# Fitting a minibinder to the strands of a DUF503 protein

An exposed β-sheet poses a mixed chemical problem: a binder must cover nonpolar side chains while accommodating the charges and backbone groups beside them. Here the strands belonged to a DUF503 domain-containing protein from a Chloroflexota bacterium, and the binder was a 94-residue helical miniprotein.

Target sequence: MPIGVLTLHLHLDWSTSLKDKRRAIRPLIQRLQREFNISVAEMDYLDDPRQALIACAHISNDANHTHRTLTKVARWVETHWGDGYIADERIELL

Starting binder: MSRRERRRRLREALESSPASAPILLLIAYLHLRQGIDLDTFLDAVLDSDGDPDRLRAIFEAFRARGPGRGYPADFDFDEAVEQIAAVAREAERQ

In silico complex, binder last:
């Protein structure tokens, strides 16, 4: 029974302060929680205003469903989040 | 009952739990930042026997391992412990 984790490494080249980053990242996390049945948090680069590592976790009784859900999340971020870009992404089924 | 079967029941309880979000984020954090695999996490929860004080001690020990710094920004550790304890108790039911 899979637990899936999507890791998104985000860059915000315009950002010069943690306040700037928080204004971009906090709404993104909130939208992801509303749009998908996932758990979302920032996991690294907490003191870096220009980068964020976001983890999205999903659990179901169907590995294909979990993988598809996390794939949809990554594509949604790529197309709907305008405050930066995805430098790297990875899906792991645990 | 075998350790393997106990792990399976715990995984099933995680899937059916309506309040699994803090647990999934903790699992993701431990995997991504501390190198703790899921089976190691599940075994630790089983060894706690659903005792919140033992769970707290185990997760504090996991947190002290590895190079990571601090918790994710919005992580509620006390809530995660309570939810894990509840899931562990549910997993032991028939």
């Amino acid at each position: 029974m899979p637990i899936g984790v999507l890791t998104l490494h985000l860059h915000l080249d315009w950002s010069t302060s943690l306040k700037d980053k928080r204004r971009a990242i906090r709404p993104l996390i909130q939208r992801l929680q509303r749009e998908f049945n996932i758990s979302v948090a920032e996991m690294d680069y907490l003191d870096d205003p220009r980068q964020a590592l976001i983890a999205c976790a999903h659990i179901s009784n169907d590995a294909n469903h979990t993988h598809r859900t996390l794939t949809k999340v990554a594509r949604w971020v790529e197309t709907h989040w305008g405050d930066g870009y995805i430098a790297d992404e990875r899906i792991e089924l645990l | 009952m075998s350790r393997r079967e106990r792990r399976r029941r715990l995984r099933e309880a995680l899937e059916s739990s309506p309040a699994s979000a803090p647990i999934l984020l903790l699992i993701a954090y431990l995997h991504l930042r501390q190198g703790i695999d899921l089976d190691t996490f599940l075994d630790a929860v089983l060894d706690s026997d659903g005792d919140p004080d033992r769970l707290r001690a185990i997760f504090e020990a996991f947190r002290a391992r590895g190079p990571g710094r601090g918790y994710p920004a919005d992580f509620d550790f006390d809530e995660a412990v309570e939810q894990i304890a509840a899931v562990a108790r549910e997993a032991e039911r028939q």

The binder's second helix lay across the strands, with the first and third helices and a loop adding contacts. All structures and binding outcomes here were computed, and none was measured. Each variant was built on and compared with the template, the best design so far, and only edits that improved on it were kept.

## L38G

In the L38G variant, predicted recognition of the target was far poorer than in the template. Leu38, in the binder's third helix, had rested against target Ile3 and Leu94, whereas glycine made no lasting contact. New contacts elsewhere apparently could not replace this nonpolar cover.

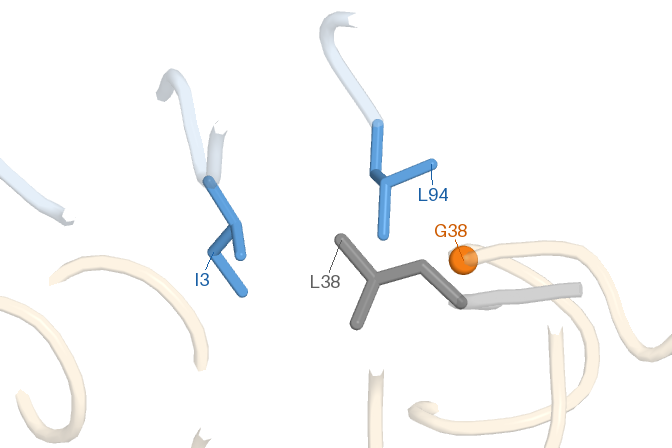
L38G beside target Ile3 and Leu94, with the old side chain gray, the new residue orange and target residues blue. These views use one predicted model apiece and draw its polar contacts as dashes; the discussion ignores those that don't recur across predictions.

## L24F

When L24F was modeled, the complex was strongly destabilized. Leu24, in the binder's second helix, had nestled among target Ile3, Ala57, His58 and Ile59. The ring may have been too bulky, but the variant could not be placed reliably enough to tell.

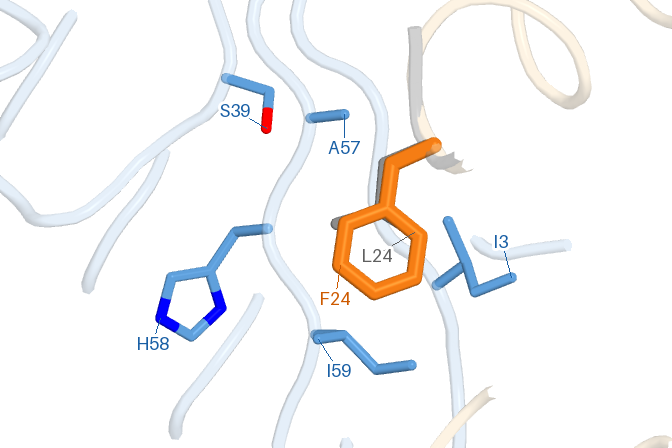
L24F with target Ile3, Ser39, Ala57, His58 and Ile59.

## Y29F

With Y29F applied to the binder, predicted binding stayed about flat. Either ring lay against target Met43, suggesting that the tyrosine hydroxyl contributed little at this second-helix position.

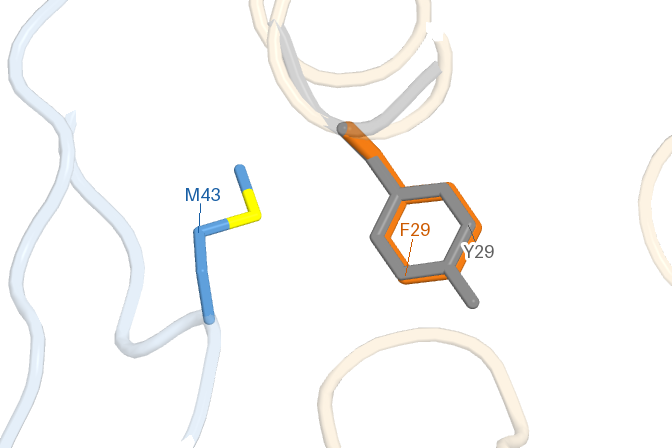
Y29F beside target Met43.

## L24M

L24M was evaluated for its effect on binding, and the prediction was strongly unfavorable. Methionine kept leucine's contacts with target Ala57, His58 and Ile59 but lost Ile3, and binder His31 stopped packing against target Glu92. A flexible, unbranched chain probably filled this space less well.

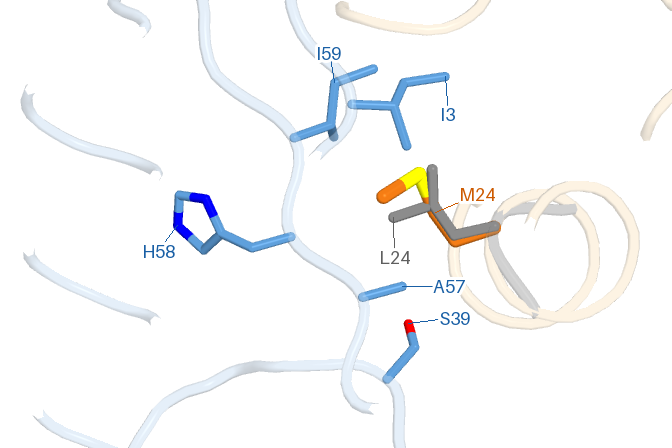
L24M with target Ile3, Ala57, His58 and Ile59.

## L25T

Against the target, the L25T variant was predicted to perform better than the template, and it became the new template. Leu25, in the binder's second helix, had pressed against target Ser39, Val40 and Ala41; threonine only grazed Ser39, Ala41 and Met43. Binder Arg11 also reached target Met1. A smaller, partly polar residue may have let the helix settle more comfortably beside this strand.

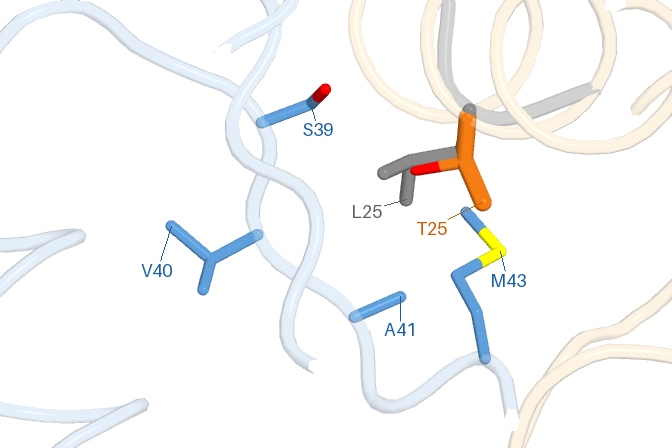
L25T with target Ser39, Val40, Ala41 and Met43.

## T25W

In the T25W variant, modeled recognition was poorer than in the template. Replacing threonine's light touch, tryptophan covered target Ser39, Val40, Ala41, Met43 and Ala55, with hydrogen bonds to Ser39 and the Ala41 backbone. However, binder Leu24 lost target Ala57, and binder His31 lost its hydrogen bond and packing with target Glu92. The local gains seemingly displaced more valuable interactions.

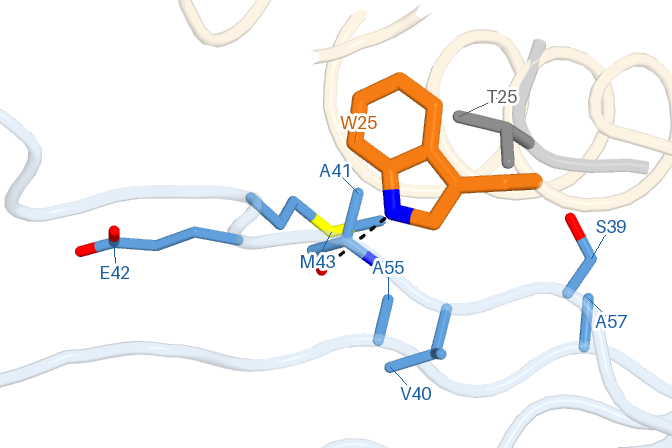
T25W with target Ser39, Val40, Ala41, Met43 and Ala55.

## R33H

When R33H was modeled, the stability of the complex was essentially unaffected. Like arginine, histidine reached from the second helix to touch target Asp44 and hydrogen-bond to the Met43 backbone. It lacked the salt bridge to Asp44, but binder Arg69 formed one instead, possibly compensating.

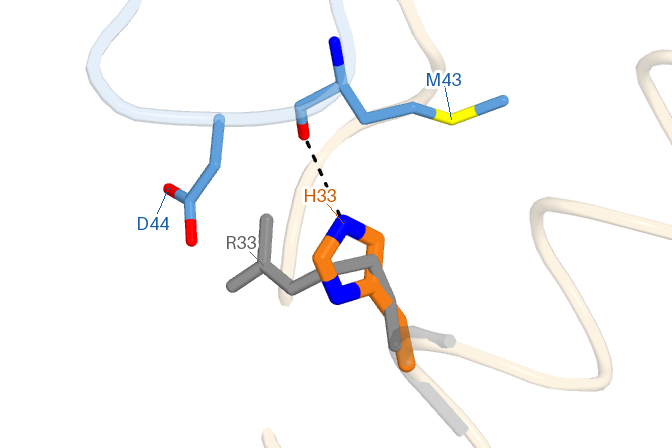
R33H beside target Met43 and Asp44.

## T25Y

With T25Y in place, expected binding fell sharply. Tyrosine leaned on target Ala41 and Met43, which threonine had only brushed. Packing was lost between binder His31 and target Glu92, and between binder Pro72 and target Met43. As with tryptophan, a large ring here appeared to disturb the binder's seating.

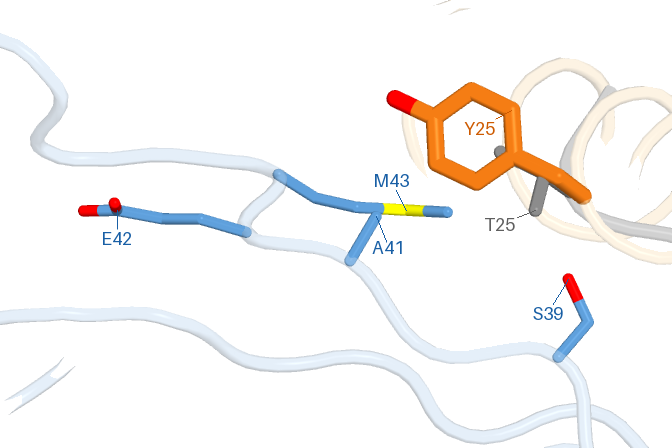
T25Y with target Ser39, Ala41, Glu42 and Met43.

## I27L

The computed effect of I27L on binding was unfavorable. Ile27, in the binder's second helix, had skimmed target Ile3 and Leu94, and leucine engaged them more fully. The contacts did not explain the decline.

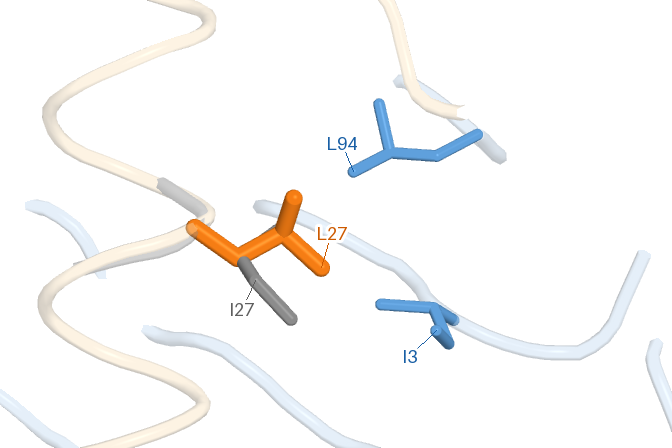
I27L beside target Ile3 and Leu94.

## L32I

The L32I variant was predicted to perform on par with the template. Leu32, in the binder's second helix, had sat against target Val5 and Thr7; isoleucine made only glancing contact with these and with Met43, Leu53 and Ala55. Close packing here seemed dispensable.

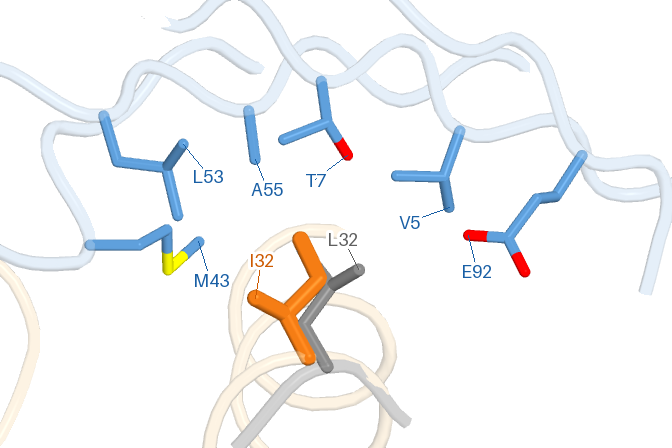
L32I with target Val5, Thr7, Met43, Leu53 and Ala55.

## Q83G

In the Q83G variant, predicted recognition improved, and the edit joined L25T in the template. Neither glutamine nor glycine at this fifth-helix position held a contact with the target. Elsewhere, binder Glu12 gained target Met1 and binder Leu14 gained target Ile59, while binder Leu32 loosened from target Val5. The benefit was presumably indirect, perhaps through an adjustment of the fold that brought the first helix closer.

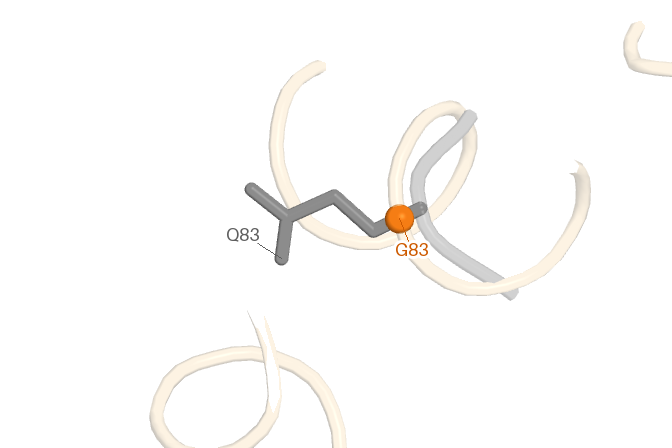
Q83G, with no target residue near enough to be drawn.

## L24I

When L24I was modeled, the complex was greatly destabilized. Isoleucine retained leucine's contacts with target Ile3, Ala57, His58 and Ile59 and added Ser39, to which binder Thr25 now hydrogen-bonded. These contacts left the loss unexplained, although branching next to the backbone may have suited the helix or the site poorly.

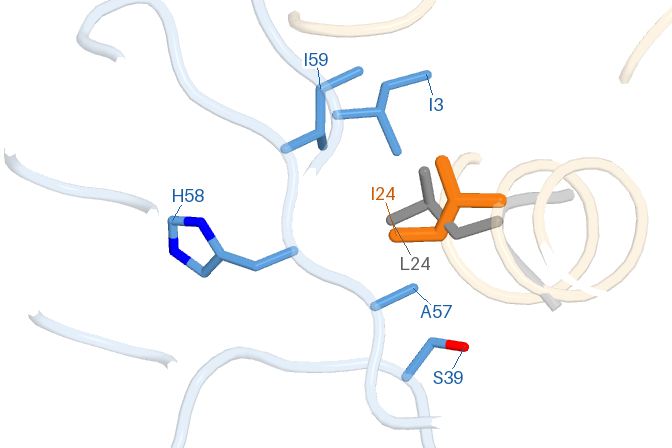
L24I with target Ile3, Ser39, Ala57, His58 and Ile59.

## L32I on the template carrying Q83G

When L32I was applied to this template, predicted binding again stayed level. Binder Leu32 now only brushed target Val5, Thr7, Met43, Ala55 and Glu92, whereas isoleucine settled against Val5. Neither loosening that contact earlier nor tightening it here seemed to matter.

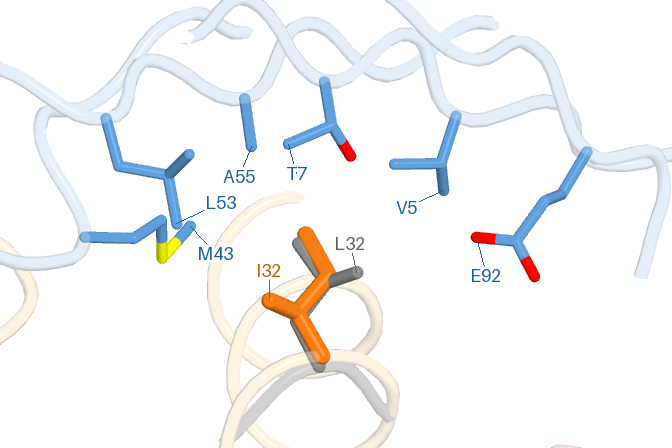
L32I with target Val5, Thr7, Met43, Ala55 and Glu92.

## L32F

L32F was assessed for binding, and the modeled verdict was unfavorable. Phenylalanine turned leucine's faint contacts with target Val5, Thr7 and Glu92 into firm ones. A rigid nonpolar ring may have crowded the site or shielded the hydroxyl and carboxylate there from water.

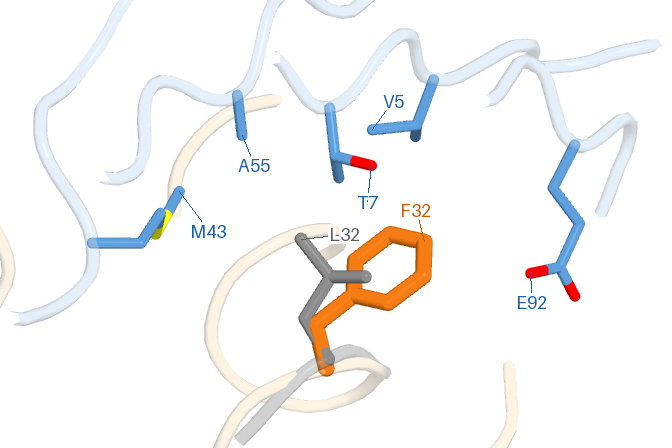
L32F with target Val5, Thr7 and Glu92.

## R33K

Against the target, the R33K variant was expected to perform about as well as the template. Lysine preserved the salt bridge to target Asp44 but lost arginine's packing there and its hydrogen bond to the target Met43 backbone. Together with R33H, this suggested that different polar interactions could serve.

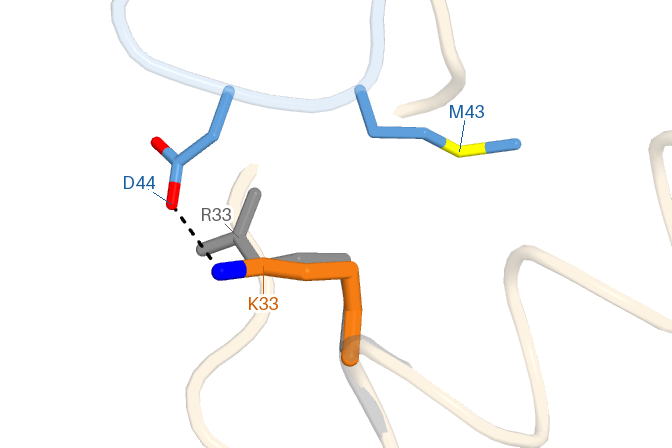
R33K beside target Met43 and Asp44.

## E15N

In the E15N variant, computed recognition roughly equaled that of the template. Glu15, in the binder's first helix, had touched target Met1, Ile59 and Ser60. Asparagine gave up Ser60, while binder Leu32 regained target Val5. The negative charge appeared unnecessary.

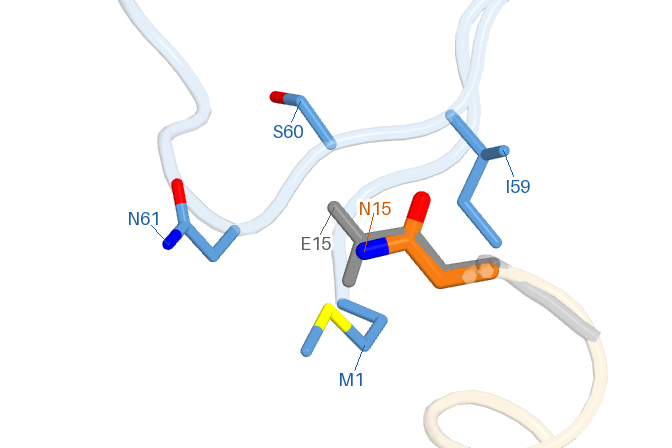
E15N with target Met1, Ile59, Ser60 and Asn61.

## H31V

When H31V was modeled, the complex was severely destabilized. His31, in the binder's second helix, had hydrogen-bonded to target Glu92 and lain against both Glu92 and Leu94. Valine's short side chain cannot form that bond, a plausible cause, though no trustworthy bound arrangement emerged to confirm it.

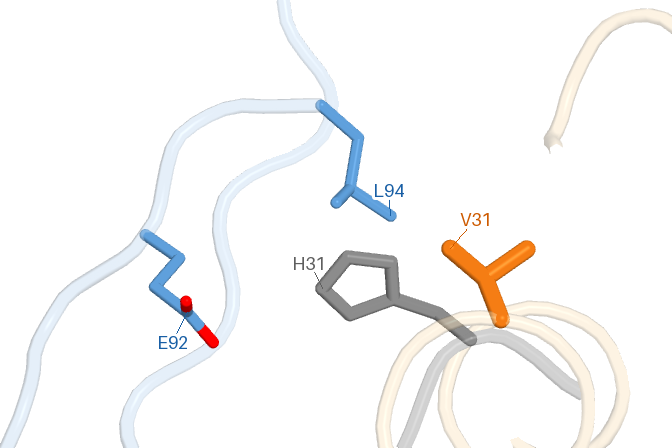
H31V beside target Glu92 and Leu94.

## E15D

With E15D applied, predicted binding was about unchanged. Aspartate kept glutamate's charge yet behaved like asparagine, holding target Met1 and Ile59 and losing Ser60, as binder Leu32 returned to target Val5. A shorter side chain seemed adequate, charged or not.

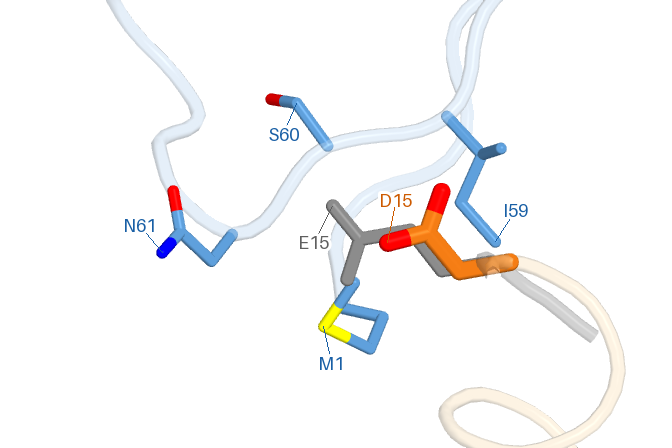
E15D with target Met1, Ile59, Ser60 and Asn61.

## The final design and what the target wants

The best design carried L25T and Q83G, and it was predicted to bind far better than the starting binder, with a confidently modeled interface.

Final binder: MSRRERRRRLREALESSPASAPILTLIAYLHLRQGIDLDTFLDAVLDSDGDPDRLRAIFEAFRARGPGRGYPADFDFDEAVEGIAAVAREAERQ

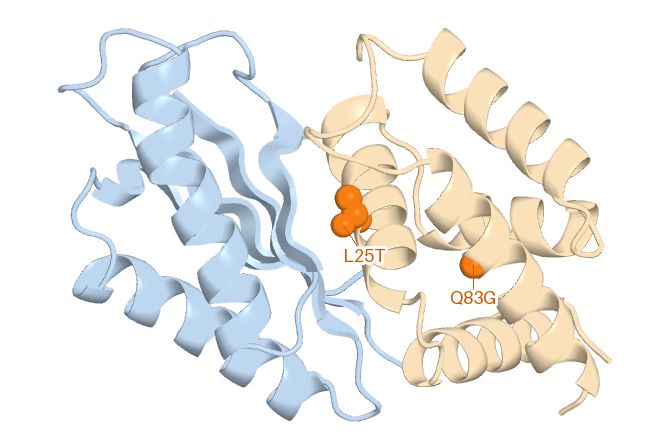
The final complex, with the target pale blue, the binder pale orange and the changes at positions 25 and 83 as orange spheres.

The predictions favored an interface carried by binder Leu24, His31 and Leu38. Position 24 needed leucine's particular shape against target Ile3, Ala57, His58 and Ile59, since phenylalanine, methionine and isoleucine all fared far worse. Histidine at 31 offered a hydrogen bond to target Glu92, and leucine at 38 covered target Ile3 and Leu94, although each was tested against only one replacement.

Around these anchors, the models preferred a small threonine at binder position 25, isoleucine over leucine at 27, and glycine at 83, away from the interface. They tolerated shorter polar residues at 15, tyrosine or phenylalanine at 29, leucine or isoleucine at 32, and arginine, lysine or histidine at 33. They argued against trimming the anchors and against aromatic rings at 25 or 32, where closer local contact came with poorer predicted binding.